# A minibinder against lumazine synthase, substitution by substitution

Target, 6,7-dimethyl-8-ribityllumazine synthase from Prochlorococcus marinus: MAIFEGSFTNASTLKVGIVIARFNDLITNKILSGCLDCLKRHGLDTSELSNQVDIVWVPGSFELPIAAKTLMKKKSYDVVIALGAVIRGETSHYDVVISEASKGISQVSNENNIPIIFGVLTTDTMQQALERAGIKNNLGWNYALQAIEMGSLIKNLN

Starting minibinder, 66 residues: HPILDELTDLLNQIERIMEEGGPESDFYRKAIEFIAKYDEAKRQGLAASLTYLQQRFDDMLDRFLQ

A model of the two together, with the target as the first chain:
């Protein structure tokens, strides 16, 4: 029996792409800060001159799949993180945006054999978003941990 | 532009709440008010004028967690 796991101690060589939605940017910027802090503390270069971490801004979460696909054609990445924030306003548009973003990200990930972390925060209220995006917790840190785990796992299996 | 002055005043109110050790609920109420007005300013086409205000709000969120 072989057991394969991701590594957090050998993360410093990973190449990470981030695709991030500008909609609710006061929230998504906080999520991004958590991601970058986690990556930096695991040894990745998160400076403006970094060749390990690239960031692509898009208008909203619906555009995350096409941005991830296009970014993967431009460069080789070990993992991608898709970031967004969608707060319930109108039920039908809320559900459609989340469903299409989720399905599109899953398809792009499987097509390219590159893990994509789905970091689209979905909440009923702005206070919930603030709590999860930095005040009580920063889910961006957790998304980056998942990215390190999956990026290193898939890299080791290839 | 008056909305930018309103945004600045909201950030100043948030800072006072933090400095005085005001209740967490007062922080959330003012933060949410700031976000709503910030989004209104974006809809008015003022995104280029909001960079400093965004950075200041981000710093306040960091300090509130500490």
């Amino acid at each position: 029996m072989a057991i394969f796991e991701g590594s957090f101690t050998n993360a410093s060589t990973l190449k990470v792409g981030i695709v991030i939605a500008r909609f609710n940017d006061l929230i998504t910027n906080k999520i991004l800060s958590g991601c970058l802090d986690c990556l930096k503390r695991h040894g990745l270069d998160t400076s403006e001159l970094s060749n390990q971490v690239d960031i692509v801004w898009v208008p909203g979460s619906f555009e995350l799949p096409i941005a991830a696909k296009t970014l993967m054609k431009k460069k080789s990445y070990d993992v991608v993180i898709a970031l967004g924030a969608v707060i319930r306003g109108e039920t039908s548009h809320y559900d459609v945006v989340i469903s299409e973003a989720s399905k599109g990200i899953s398809q792009v990930s499987n097509e390219n054999n590159i893990p994509i972390i789905f970091g689209v925060l979905t909440t009923d209220t702005m206070q919930q978003a603030l709590e999860r995006a930095g005040i009580k917790n920063n889910l961006g840190w957790n998304y980056a941990l998942q990215a390190i785990e999956m990026g290193s796992l898939i890299k080791n299996l290839n | 532009h008056p909305i930018l002055d309103e945004l600045t005043d909201l950030l100043n109110q948030i800072e006072r709440i933090m400095e005085e050790g005001g209740p967490e609920s007062d922080f959330y109420r003012k933060a949410i008010e700031f976000i709503a007005k910030y989004d209104e300013a974006k809809r008015q086409g003022l995104a280029a004028s909001l960079t400093y205000l965004q950075q200041r709000f981000d710093d306040m969120l960091d300090r509130f967690l500490q």

The site on the target combined a hydrophobic surface, formed by helical residues L26, M126 and L130 and loop residue I135, with polar side chains including R22, D25, K30, Q127, E131 and K136. The binder covered it with helices 2 and 3.

All structures and binding effects described here, however plausible, were computed rather than measured. Each step was compared with the parent, meaning the best design up to that point.

## 1. Q54L

The Q54L form was predicted to perform far worse than the parent. On binder helix 3, glutamine and leucine both touched target L26, so the local contacts did not explain the drop. Several contacts shifted elsewhere, with binder F34 losing target L26 and binder Y28 losing target I135, which may indicate a poorer overall fit.

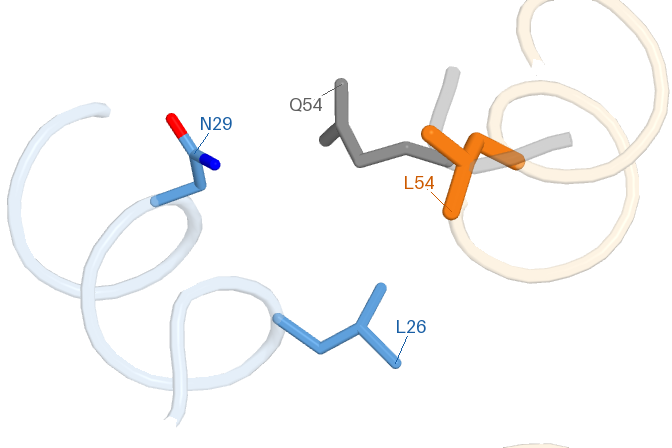
Q54L beside target L26 and N29, with the old side chain gray, the new one orange and target residues blue. In every panel, a dashed line is a polar contact in that particular model; the discussion ignores those that don't recur across predictions.

## 2. K42M

The K42M variant suffered a large loss of predicted affinity. Lysine on binder helix 2 had formed a salt bridge with target D25, whereas methionine rested against target R22. Methionine has much of lysine's length but no charge, so the missing ion pair was the likely cause.

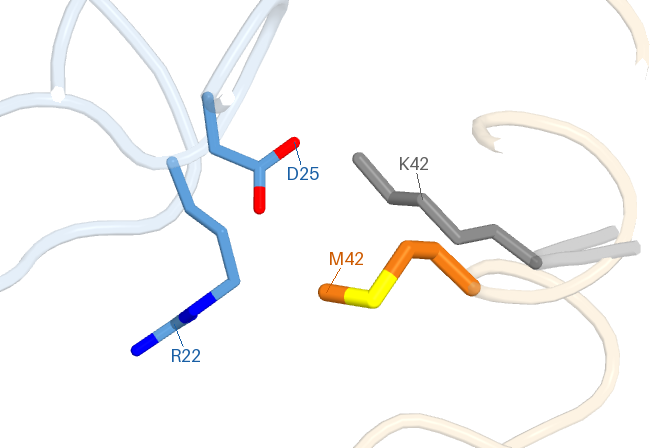
K42M with target R22 and D25.

## 3. Y28N

Following Y28N, the target was expected to be bound less well than by the parent. The tyrosine on binder helix 2 had spanned target Q127, L130, E131 and I135, while asparagine reached only Q127. A short amide probably could not cover the surface that the ring had buried.

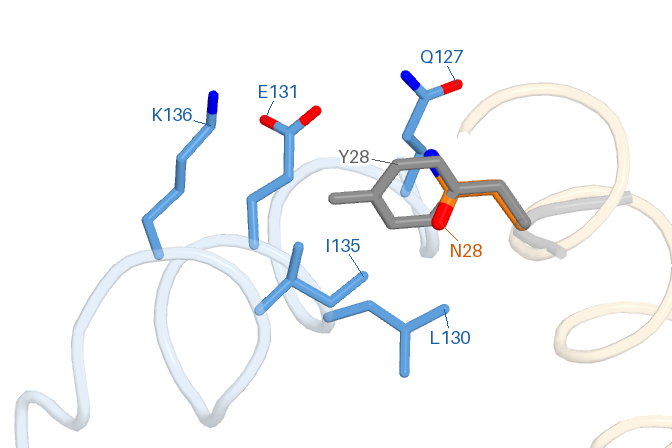
Y28N with target Q127, L130, E131, I135 and K136.

## 4. I35V

The computed effect of I35V on binding was unfavorable. Isoleucine on binder helix 2 had met target L26, M126 and L130; valine, one carbon smaller, no longer reached L130. That gap may have mattered in this parent, but binder Y28 and L65 also lost target I135, leaving the cause uncertain.

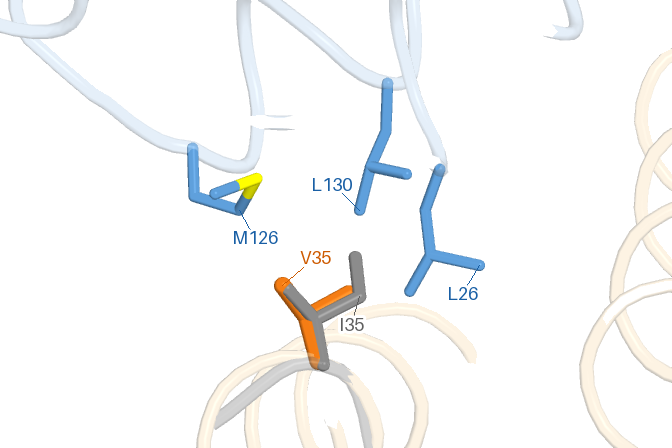
I35V with target L26, M126 and L130.

## 5. D58S

Introducing D58S raised the predicted affinity. Aspartate on binder helix 3 had lain against target K30 and formed a salt bridge, which serine replaced with a hydrogen bond. Binder D62 already paired with that lysine, so a small neutral partner may have served it at a lower cost in shed water. Binder F57 also gained contact with target L130. D58S was carried forward.

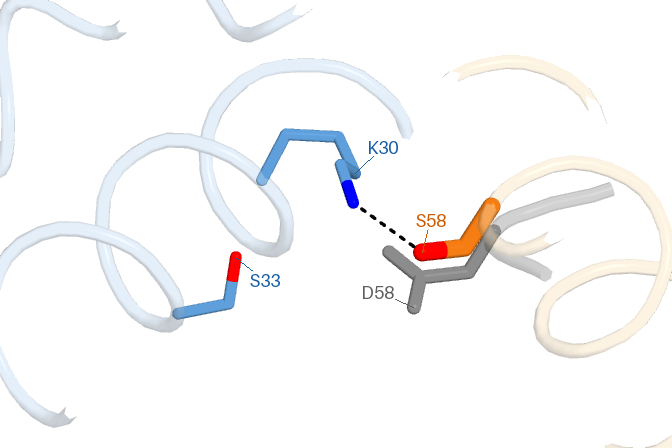
D58S with target K30 and S33.

## 6. I35V

On the D58S background, the I35V form was modelled as slightly worse than the parent. Valine again kept target L26 and M126 but lost L130, and this time binder L61 lost target L130 too. Thinner coverage of that leucine could account for the small penalty.

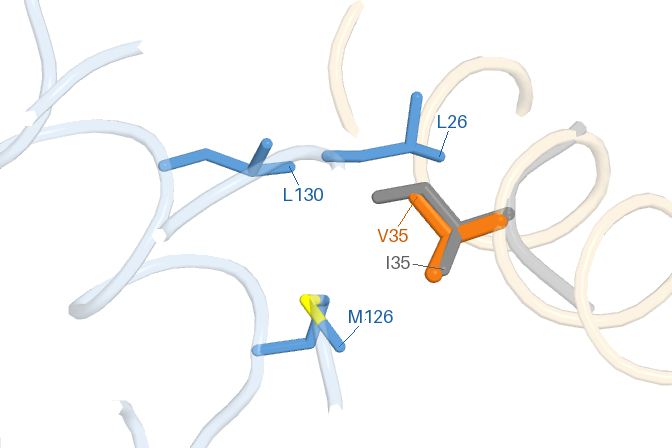
I35V beside target L26, M126 and L130.

## 7. F64M

The F64M variant lost predicted affinity. Both side chains, near the end of binder helix 3, contacted target I135, so no lost partner explained the result. A flat, rigid ring may simply have suited that loop residue better than a flexible methionine.

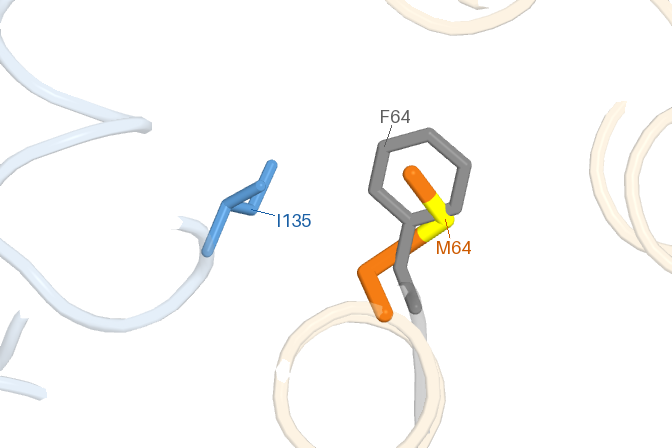
F64M with target I135.

## 8. Y38L

After Y38L, binding was expected to be far weaker than with the parent. Tyrosine on binder helix 2 had hydrogen-bonded to target D25 while lying against both D25 and L26. Leucine made no lasting target contact, and binder F34 lost target L26 as well. Hydrophobicity alone apparently could not replace the ring's reach and its hydroxyl.

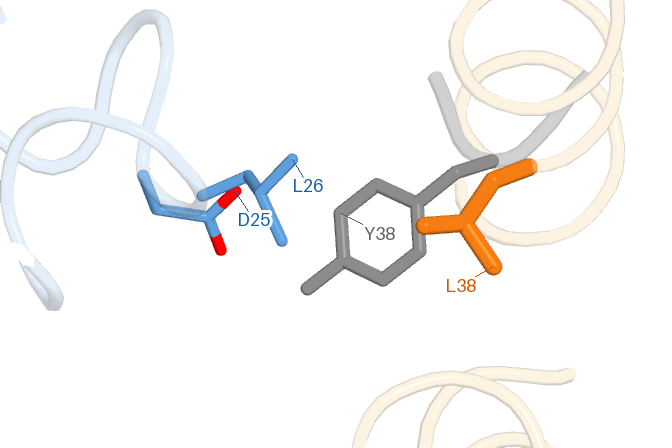
Y38L with target D25 and L26.

## 9. I35M

The prediction for I35M was roughly neutral. Methionine preserved the contacts with target L26, M126 and L130 and extended to target I27, while binder Y28 gained a hydrogen bond to target E131. The cost of ordering a more flexible side chain may have offset these additions. The parent kept its isoleucine.

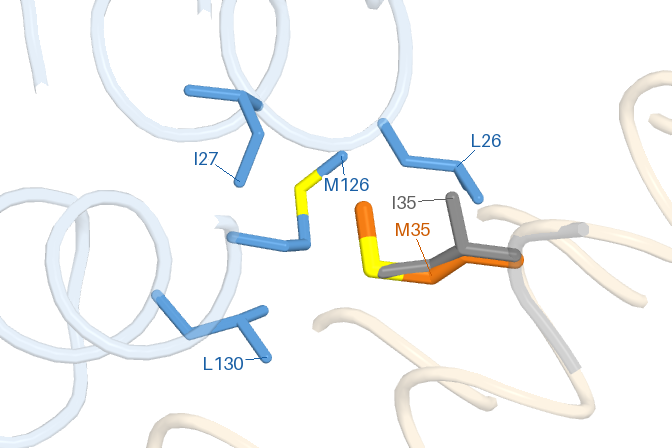
I35M with target L26, I27, M126 and L130.

## 10. S58Y

Introducing S58Y lowered the computed affinity. Tyrosine gave up serine's hydrogen bond to target K30, instead leaning on target L26 and K30 and bonding to the L26 backbone. Meanwhile binder Y38 lost its hold on target D25, and binder F34 left target L26. The bulky ring seemed to win its contacts at the expense of helix 2.

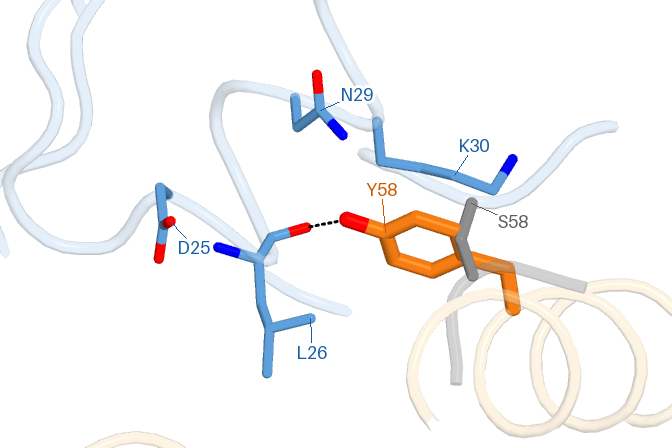
S58Y with target D25, L26, N29 and K30.

## 11. L65A

The L65A form was predicted to outperform the parent. Leucine at the end of binder helix 3 had touched target I135 and K136; alanine kept only I135, and binder F57 lost target L130. These losses did not explain a gain, although alanine favors helices and might have sat more easily against the target loop. L65A joined D58S in the parent.

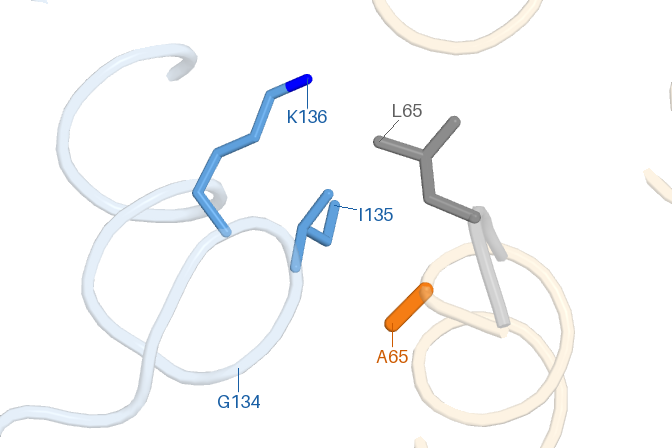
L65A with target G134, I135 and K136.

## 12. L7Q+R16Q+A31V+I35V

The L7Q+R16Q+A31V+I35V variant lost modelled affinity. Positions 7 and 16 on binder helix 1 had no stable target contact before or after. On helix 2, V31 settled against target L130, which alanine had only grazed, while V35 retained target L26 but lost M126 and L130. Either this rearrangement or an effect on the binder's own fold could have been responsible, and no single substitution could be blamed.

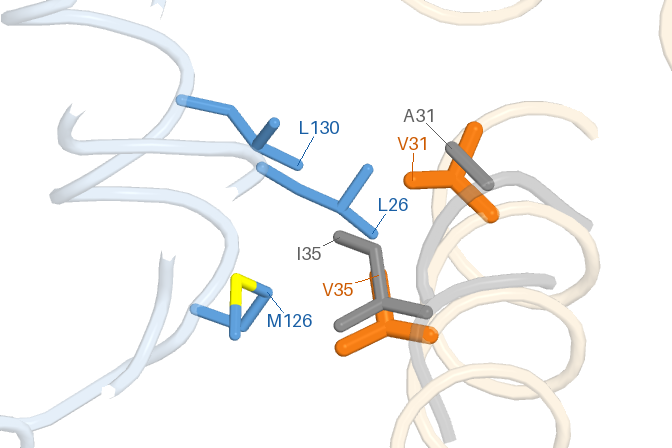
I35V and A31V with target L26, M126 and L130.

## 13. I32Y+Y38M+K42H+F64Y

Following I32Y+Y38M+K42H+F64Y, the target was expected to be bound far worse than by the parent. The variant could not be placed reliably, so its contacts were unknown. In the parent, I32 had touched target M126 and Q127, F64 had met target I135, and Y38 and K42 had both engaged target D25, with K42 also bonding to the backbone of target R22. Replacing both partners of D25 was a plausible cause, given steps 2 and 8, but the effects could not be separated.

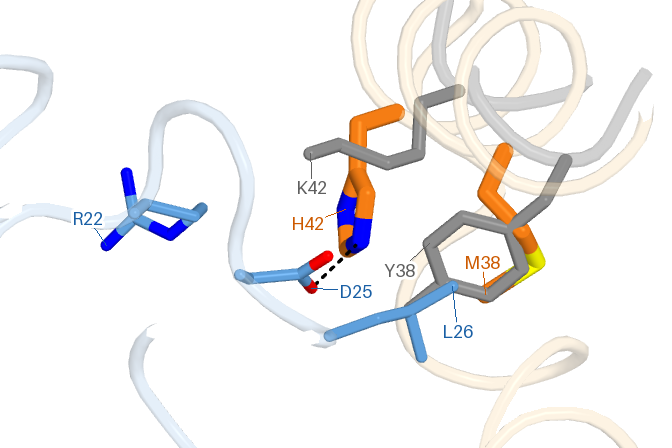
K42H and Y38M with target R22, D25 and L26.

## 14. M18I+Q54A+M60L+F64Y

The computed effect of M18I+Q54A+M60L+F64Y was slightly favorable. Binder positions 18, on helix 1, and 60, on helix 3, remained without steady target contacts. Alanine at 54 only brushed target L26, where glutamine had made fuller contact, and tyrosine at 64 kept a ring against target I135. Binder F27 also gained target I135, and binder E24 formed a salt bridge with target K136 while approaching the like-charged target E131. No substitution could be credited alone, and all four were carried forward.

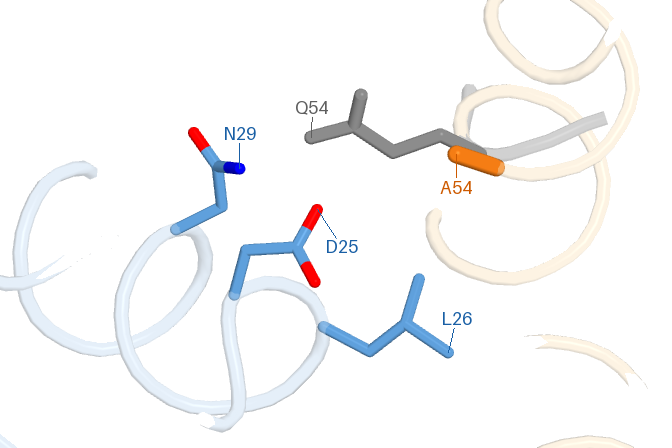
Q54A with target D25, L26 and N29.

## 15. P2R+N12D+I35V+Y52D

Introducing P2R+N12D+I35V+Y52D left the predicted affinity about the same. Binder positions 2 and 12 on helix 1 and 52 on helix 3 made no persistent target contact in either form, perhaps explaining why new charges were tolerated. Valine at 35 lost target L130, while binder F57 picked it up. The parent was retained.

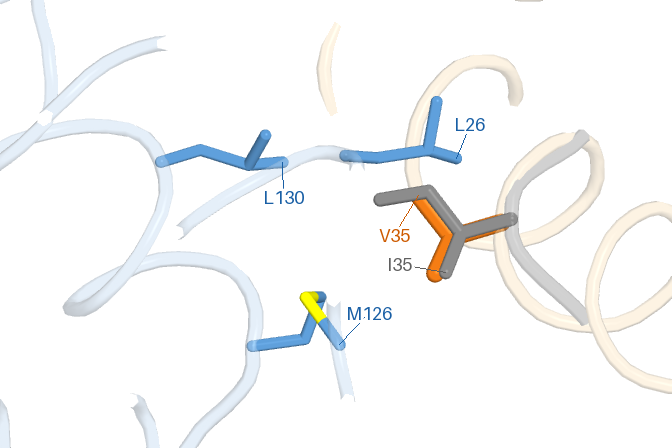
I35V near target L26, M126 and L130.

## 16. I35V

The I35V form was predicted to perform on a par with this parent. Valine kept target L26 and M126, and binder F57 again met target L130 as position 35 lost it. Compensation was possible, but the same exchange had accompanied a loss in step 4. The cost of valine thus seemed to depend on the surrounding sequence in a way the contacts did not resolve. Isoleucine stayed.

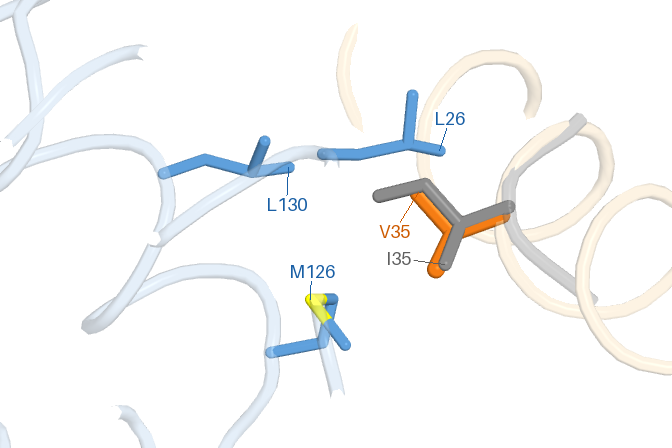
I35V alongside target L26, M126 and L130.

## 17. Y28R

The Y28R variant showed a large drop in predicted affinity. Like asparagine earlier, arginine kept target Q127 but lost L130, E131 and I135, and it formed no salt bridge with target E131. Neither a short polar side chain nor a long charged one had replaced tyrosine, suggesting that its broad ring was what mattered.

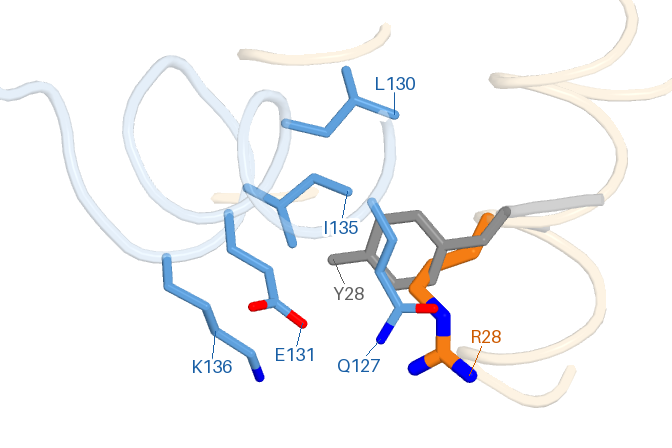
Y28R with target Q127, L130, E131, I135 and K136.

## The resulting design

The best design was the parent established in step 14. It carried M18I+Q54A+D58S+M60L+F64Y+L65A and was predicted to bind far better than the start, with a confidently modelled interface.

Final sequence: HPILDELTDLLNQIERIIEEGGPESDFYRKAIEFIAKYDEAKRQGLAASLTYLAQRFSDLLDRYAQ

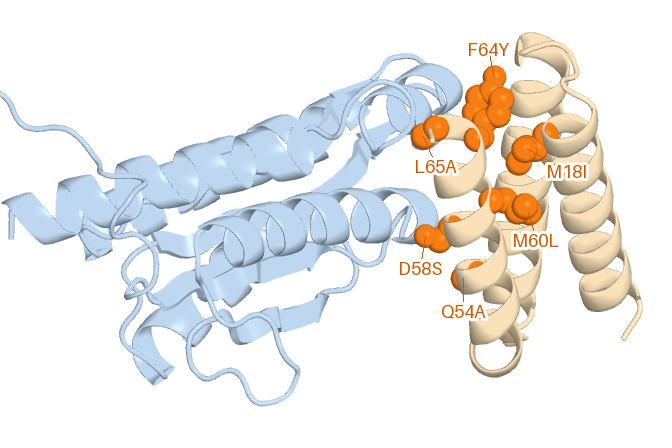
The whole final complex, with the target pale blue, the binder pale orange and side chains that differ from the start as orange spheres.

## What this target wants from a binder

On binder helix 2, the predictions favored tyrosine at 28 to cover target Q127, L130, E131 and I135, and tyrosine at 38 with lysine at 42 to engage target D25. Every variant that replaced one of these fared worse. At binder position 35, they favored isoleucine or methionine, both able to span target L26, M126 and L130; valine was neutral at best.

On binder helix 3, they favored a small polar serine at 58 facing target K30, with binder D62 supplying the salt bridge, and an aromatic ring at 64 plus alanine at 65 against target I135. They argued against leucine at 54, tyrosine at 58 and methionine at 64. Adding contacts did not reliably improve predicted binding, and both single substitutions that helped made a side chain smaller.